The starting design is a nanobody directed at a FeoA-like domain-containing protein from Planctomycetota, a family associated with ferrous iron transport. It has no well-defined position on this target, so there are no dependable contacts to build on. All structures and binding outcomes here are computational estimates, and none has been measured.

Target sequence: MTSLREIAVGSTAEVELITGSDPTSERLLEMGITPGVHVRVIGVAPLGCPLELEVRGYRLSIRRSDAARVAVFPSVGPRSPRAGSAPLRRPLPR

Starting nanobody: QVQLVETGGGLVQPGGSLRLSCTASGFTISINSMTWYRQAPGKQRELVAVINSSGDQTNYTDSVRGRFTISRDNTKNMVYLQMNSLKPEDTAVYYCNVPNSKSWGQGTQVTVSS

In silico complex, binder last:
């Protein structure tokens, strides 16, 4: 299984499940990192930990060891639409 | 009431096939990943298969890859497990669930015996 720890900065992954059944897994679930949610890896702090994430529209940080507990689906879907696509120019009506 | 009900288990010879069904009531599964787990006597429950919310991505434990197929029908609030080429080591009670849920249904018994 691929974990959130292996996801490149700038990429998004869909959460498959949280491994384990301990206080760490409970905390991750309470933070909103739940099966089916999309998580984007925004960055890594200067010392390599923690990872910075965007989840449900807000930012949060987790340890690399905690990110290894977040199993994700491999992202092999179609390329996302380009953000900020140029506005379509509509023909003038007659 | 939130409920998950597994059906479709039974006794089958090695090499045979079964199709398991999971019916959810009291909640809508379309926003969740869904899983099948199994538990053989004296063993811990193990993950068998998982399917993402839209149904276009799946993952399997190595021992069933290529033999089992998880699928879902979000309009019927159901999840399925098609099991082909069954082996005696597939004998277990099979459960469906939302990953990381602590609530379990009764499960459905699958027995593969010659």
């Amino acid at each position: 299984m691929t974990s959130l720890r292996e996801i490149a900065v700038g990429s998004t992954a869909e959460v498959e499940l949280i491994t384990g059944s301990d206080p760490t897994s409970e905390r991750l679930l309470e933070m909103g990192i739940t099966p089916g949610v999309h998580v984007r890896v925004i960055g890594v702090a200067p010392l390599g930990c923690p990872l910075e994430l965007e989840v449900r529209g807000y930012r949060l940080s987790i340890r690399r060891s905690d990110a290894a507990r977040v199993a994700v689906f491999p992202s092999v879907g179609p390329r996302s639409p380009r953000a900020g696509s140029a506005p379509l120019r509509r023909p003038l009506p007659r | 009431q939130v409920q998950l009900v597994e059906t479709g288990g039974g006794l089958v010879q090695p090499g045979g096939s079964l199709r398991l069904s999971c019916t959810a009531s009291g909640f809508t599964i379309s926003i969740n990943s869904m899983t099948w787990y199994r538990q053989a006597p004296g063993k811990q429950r193990e993950l068998v298969a998982v399917i993402n919310s839209s149904g276009d991505q799946t993952n399997y434990t190595d021992s069933v890859r290529g033999r089992f197929t998880i699928s879902r029908d979000n309009t019927k609030n159901m999840v399925y497990l098609q099991m082909n080429s069954l082996k005696p080591e597939d004998t277990a009670v099979y459960y469906c669930n939302v990953p990381n849920s602590k609530s379990w249904g009764q499960g459905t018994q699958v027995t593969v015996s010659s």

Residues are numbered sequentially along each chain, not by an antibody scheme. Every replacement is in the nanobody, and each step is compared with the reference, the best design so far.

The first step changes isoleucine 51 to phenylalanine, asparagine 100 to valine and lysine 102 to asparagine. The predicted effect on binding is negative. The replacements add hydrophobic surface to CDR2 and CDR3 and remove a positive charge, but neither design docks convincingly, so contacts cannot explain the decline. The starting design remains the reference.

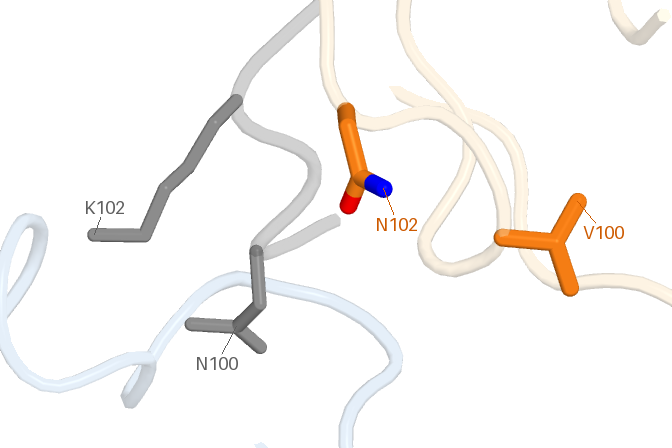
Overlay of asparagine 100 to valine and lysine 102 to asparagine, with no target residue near enough to draw; close-ups show old side chains in gray, new ones in orange and target residues in blue. Dashes in these pictures mark polar contacts in a single prediction; the text counts only contacts that most of the models share.

Changing asparagine 100 to leucine and lysine 102 to asparagine produces looser predicted binding than the reference. The pose is still uncertain. This step and the previous one both make position 100 hydrophobic and remove Lys102, so either change could be responsible.

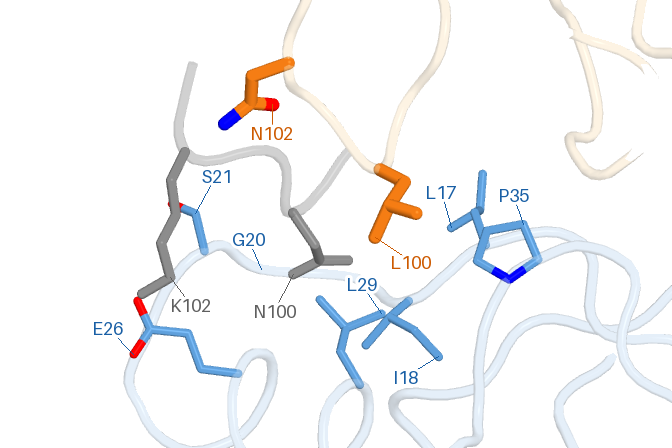
Asparagine 100 to leucine and lysine 102 to asparagine, with target Leu17, Ile18, Glu26 and Leu29.

With proline 99 to glycine, computed affinity is lower than that of the reference. Glycine frees a backbone that proline restrains, which may make CDR3 harder to order, though there is no reliable interface against which to check this.

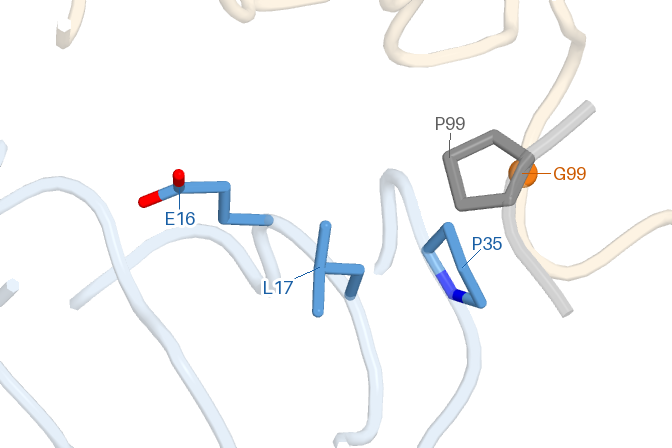
Proline 99 to glycine, with target Glu16, Leu17 and Pro35.

The effect of asparagine 100 to lysine on modelled binding is negative. A long, charged side chain takes the place of a short, neutral amide, and the nanobody still finds no definite site.

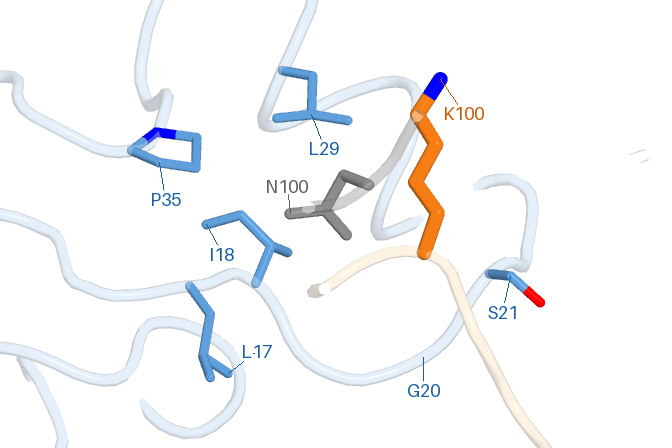
Asparagine 100 to lysine, with target Leu17, Ile18, Leu29 and Pro35.

Combining asparagine 32 to valine, asparagine 59 to serine and asparagine 100 to aspartate loosens predicted binding. All three CDRs change at once and the placement stays unresolved, so the loss cannot be assigned to any one replacement.

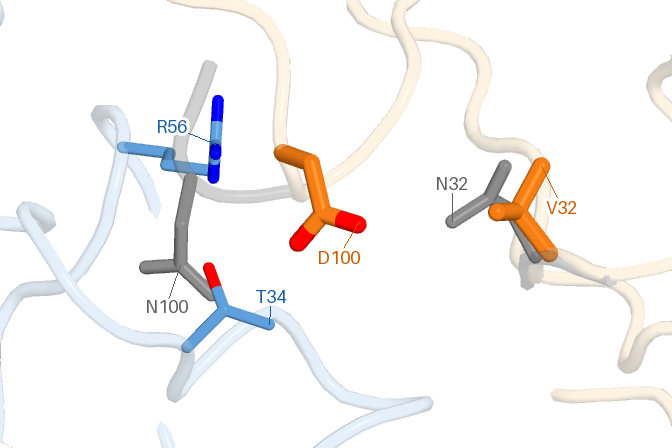
Overlay of asparagine 100 to aspartate and asparagine 32 to valine, with target Thr34 and Arg56.

For serine 53 to alanine, glutamine 57 to phenylalanine and proline 99 to serine, expected affinity is lower than the reference's. CDR2 becomes more hydrophobic and CDR3 more flexible, but no trustworthy contacts emerge to account for the result.

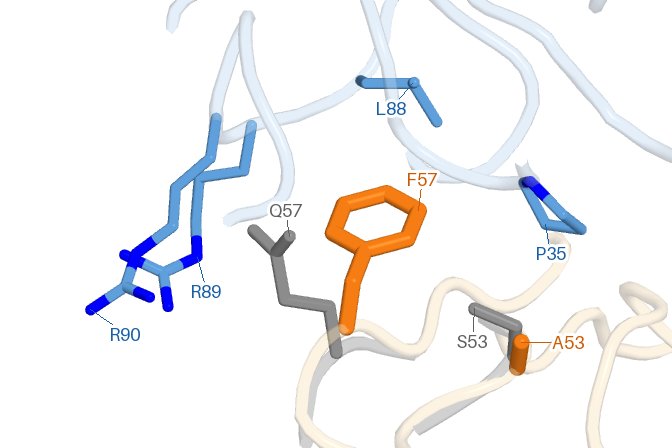
Overlay of glutamine 57 to phenylalanine and serine 53 to alanine, with target Pro35, Leu88, Arg89 and Arg90.

Asparagine 52 to aspartate has a negative effect on predicted binding. The side chain keeps its shape but trades a hydrogen-bond donor for a negative charge. The pose remains uncertain, and the starting design is still the reference.

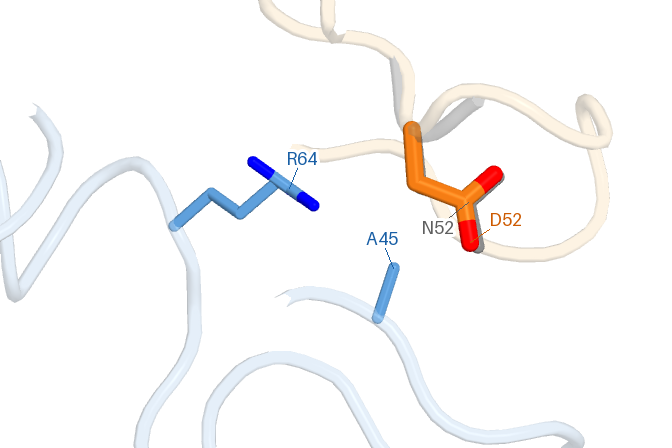
Overlay of asparagine 52 to aspartate, with target Ala45 and Arg64.

Glutamine 57 to arginine produces much tighter predicted binding than the reference. The nanobody now takes a definite position, with Arg57 in CDR2 forming a salt bridge to the target's Glu14 and packing against both that residue and Phe73. Arginine suits such a spot because its charged tip can pair with a carboxylate while its long stem lies against an aromatic ring. That combination probably anchors the pose, and this variant becomes the reference.

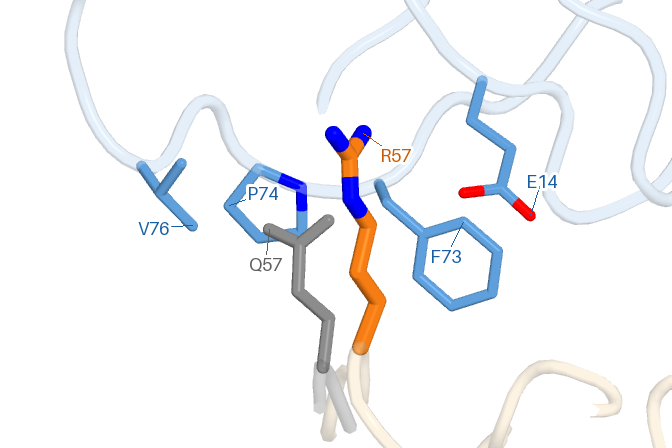
Glutamine 57 to arginine, with target Glu14, Phe73, Pro74 and Val76.

With serine 33 to proline, isoleucine 51 to histidine and asparagine 100 to tyrosine, computed affinity is far lower, and the defined pose disappears. In the reference, Ser33 only grazes the target's Pro35 and Gly36, and Ile51 only grazes Phe73. Asn100 does more, hydrogen bonding to the backbone of target Ile18 and packing against Ile18 and Leu29. Losing that well-fitted amide is a plausible cause, although the other two replacements could also distort their loops.

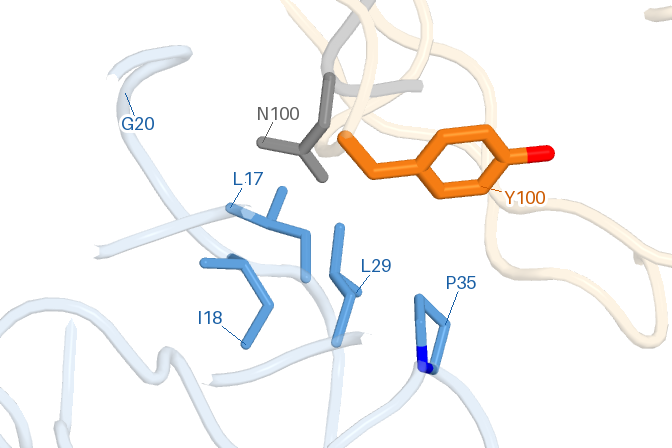
Asparagine 100 to tyrosine, with target Leu17, Ile18, Leu29 and Pro35.

The joint effect of isoleucine 51 to threonine, threonine 58 to arginine and proline 99 to alanine on predicted binding is strongly positive. Their own contacts hardly change: positions 51 and 58 still brush the target's Phe73, position 58 also brushes Pro74, and Ala99 rests on Pro35 as the proline did. The new contact belongs to the nanobody's Asn100, which now reaches Pro35 too. CDR3 may be settling more closely, but that scarcely explains so large a gain, and no single replacement can be credited. All three enter the reference.

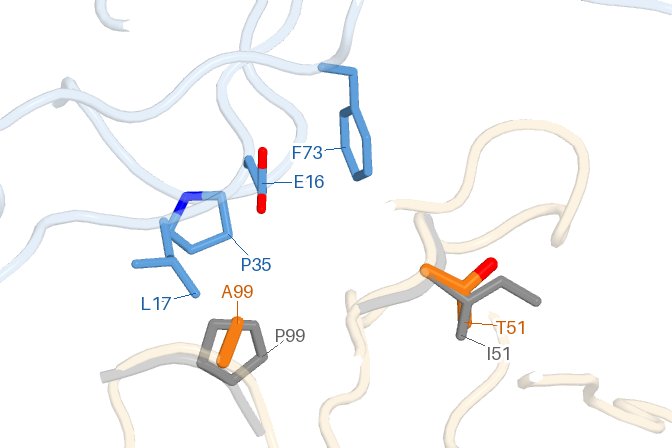
Overlay of proline 99 to alanine and isoleucine 51 to threonine, with target Glu16, Leu17, Pro35 and Phe73.

Asparagine 52 to alanine gives much looser modelled binding than the reference. Alanine still packs against the target's Phe73 but cannot make the asparagine's hydrogen bond to Glu14. The interface rearranges: nanobody Ser53 picks up hydrogen bonds to Glu14 and Ala99 reaches Leu17, while Asn59 loses its packing on Glu16 and Asn100 its packing on Pro35. The new contacts apparently do not compensate, suggesting that Asn52 helps position the whole binding face. It stays in place.

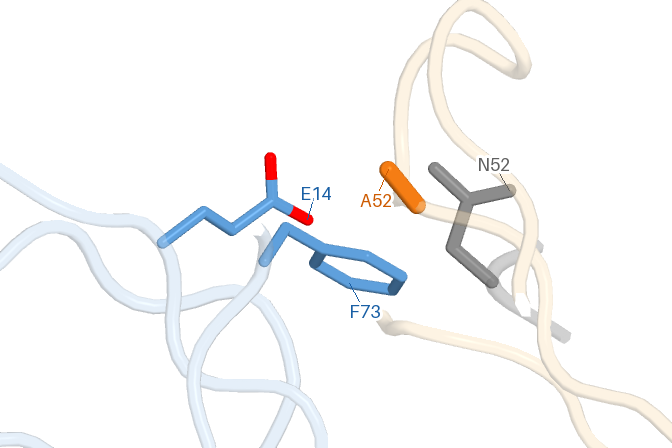
Asparagine 52 to alanine, with target Glu14 and Phe73.

With serine 33 to threonine and asparagine 59 to threonine, predicted affinity is higher. Ser33 in CDR1 made only glancing contact, whereas threonine, with its extra methyl group, packs against the target's Pro35. Thr59 in CDR2 preserves the hydrogen bond to target Glu16 and the packing on Glu16, Phe73 and Pro74. The closer fit at Pro35 is the visible difference, but neither replacement is tested alone. Both are carried into the new reference.

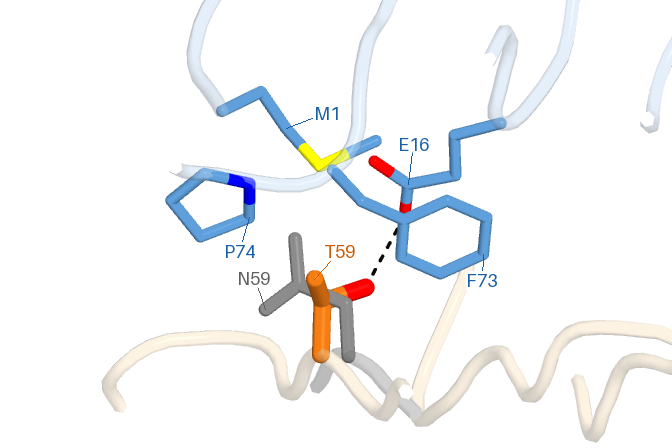
Asparagine 59 to threonine, with target Met1, Glu16, Phe73 and Pro74.

The effect of arginine 57 to tyrosine on computed binding is strongly negative, and the nanobody no longer docks reliably. Tyrosine could in principle lie against the target's Phe73, but it cannot form the salt bridge with Glu14. Because this replacement is made alone, it is good evidence that an aromatic ring cannot stand in for the positive charge. Arg57 is retained.

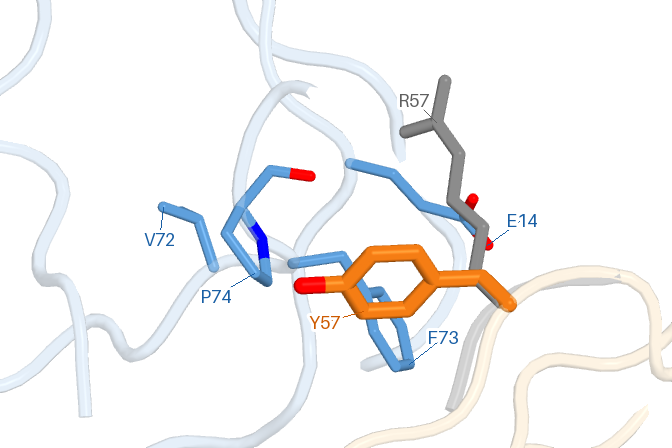
Overlay of arginine 57 to tyrosine, with target Glu14, Val72, Phe73 and Pro74.

Threonine 33 to valine together with alanine 99 to valine produces much looser predicted binding, with no settled pose. Both original residues pack against the target's Pro35. Valine removes the hydroxyl at position 33 and adds branched bulk at 99, so lost polarity or crowding could be the cause. The reference is unchanged.

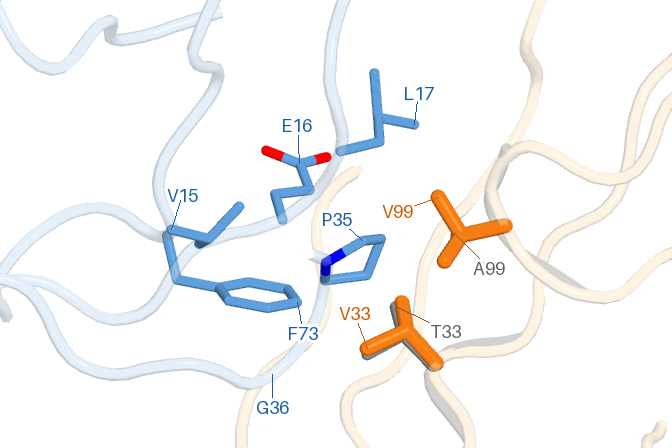
Overlay of threonine 33 to valine and alanine 99 to valine, with target Glu16, Leu17, Pro35 and Gly36.

For arginine 57 to alanine, arginine 58 to tyrosine and alanine 99 to serine, expected affinity is far below the reference's, and the placement becomes uncertain. Alanine can supply neither the salt bridge to target Glu14 nor arginine's reach toward Phe73. That may be enough to explain the loss, and it obscures any effect of the peripheral Tyr58 or of a polar Ser99 where alanine met Pro35.

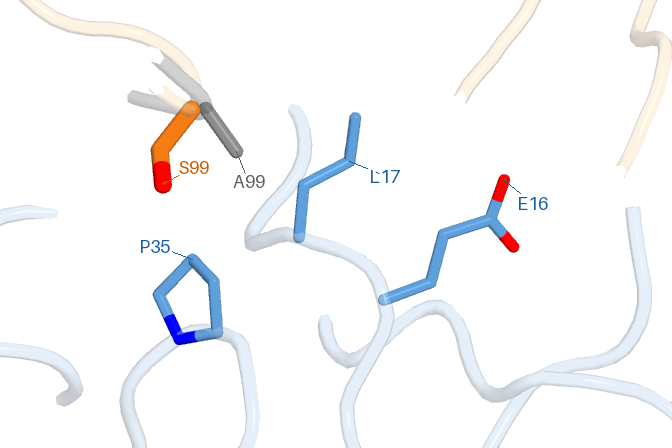
Overlay of alanine 99 to serine, with target Glu16, Leu17 and Pro35.

Threonine 33 to proline with arginine 57 to serine has a strongly negative effect on predicted binding. Again no dependable pose remains. Serine is short and uncharged, a poor substitute for arginine at the target's Glu14, while proline may reshape CDR1 where Thr33 rested on Pro35. Neither is kept.

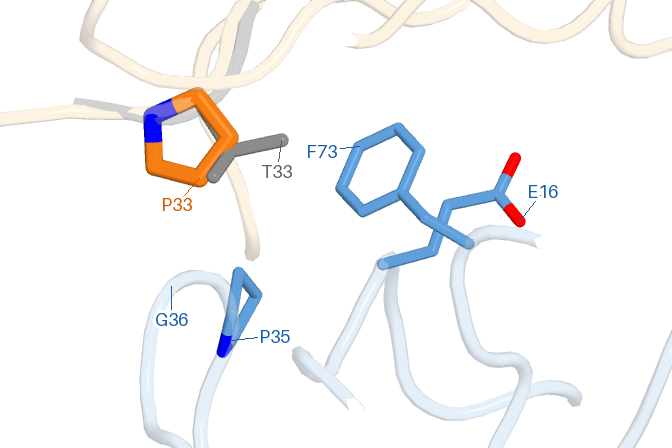
Overlay of threonine 33 to proline, with target Glu16, Pro35, Gly36 and Phe73.

Asparagine 52 to phenylalanine produces much looser modelled binding than the reference, and the pose is lost. Asn52 hydrogen bonds to the target's Glu14 and packs against Glu14 and Phe73, whereas the bulky ring has no donor to offer. Aspartate and alanine also lack a side-chain donor, so all three results fit a preference for a compact group that can donate a hydrogen bond.

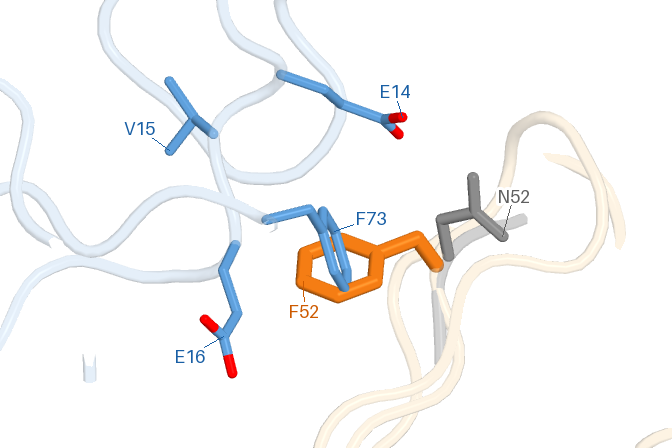
Overlay of asparagine 52 to phenylalanine, with target Glu14, Val15, Glu16 and Phe73.

With arginine 57 to phenylalanine, arginine 58 to leucine and alanine 99 to phenylalanine, computed affinity is far lower and no clear docking position survives. The salt bridge to target Glu14 is gone, and a large ring replaces the methyl group that lay against Pro35. Lost charge pairing and crowding may both contribute, and the reference stands.

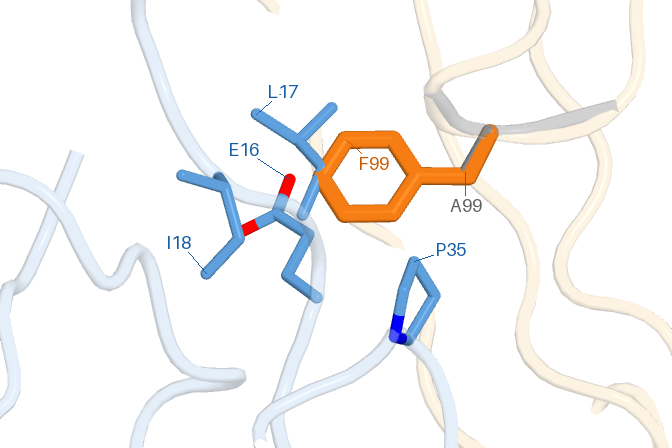
Overlay of alanine 99 to phenylalanine, with target Glu16, Leu17, Ile18 and Pro35.

The best design overall therefore carries Thr33, Thr51, Arg57, Arg58, Thr59 and Ala99. It has a confidently modelled interface and is predicted to bind far better than the starting nanobody.

Final sequence: QVQLVETGGGLVQPGGSLRLSCTASGFTISINTMTWYRQAPGKQRELVAVTNSSGDRRTYTDSVRGRFTISRDNTKNMVYLQMNSLKPEDTAVYYCNVANSKSWGQGTQVTVSS

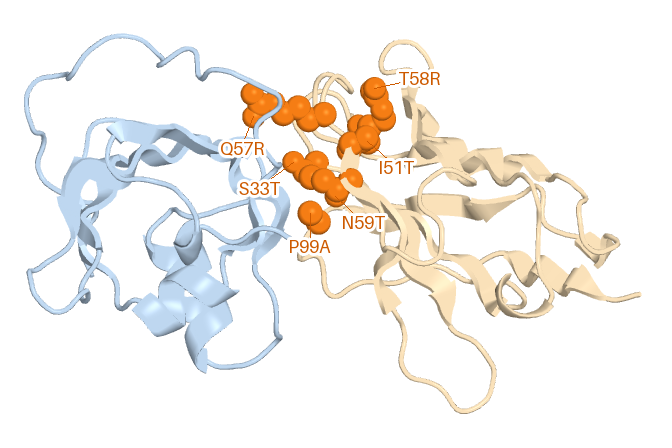
The whole final complex, with the target in pale blue, the nanobody in pale orange and side chains that differ from the start as orange spheres.

The predictions favor a binder that meets this target's glutamates with positive charges or hydrogen-bond donors while packing on the hydrophobic residues beside them. The clearest preferences are in CDR2, where arginine at 57 and asparagine at 52 both engage target Glu14 and lie against Phe73. A compact polar residue at 59, threonine or asparagine, hydrogen bonds to Glu16 and covers Phe73 and Pro74. Nanobody Val50 adds packing on Glu16 and Phe73, and framework Leu47 on Met1 and Leu17, though neither is varied here.

Around target Pro35, the predictions favor small side chains, threonine at 33 and alanine at 99. Nanobody Asn100 hydrogen bonds to the Ile18 backbone amid Leu17, Leu29 and Pro35, and Lys102 forms a salt bridge with Glu26 on the target's helix. Support for these four positions is less direct, since it comes from combined replacements or from designs without a settled pose.

The changes to avoid, on these predictions, are removing the positive charge at 57 and losing the hydrogen-bond donor at 52. Proline at 33, bulk at 99 and replacing Asn100 or Lys102 also call for caution. Extra hydrophobic surface is not expected to make up for lost polar contacts at this site.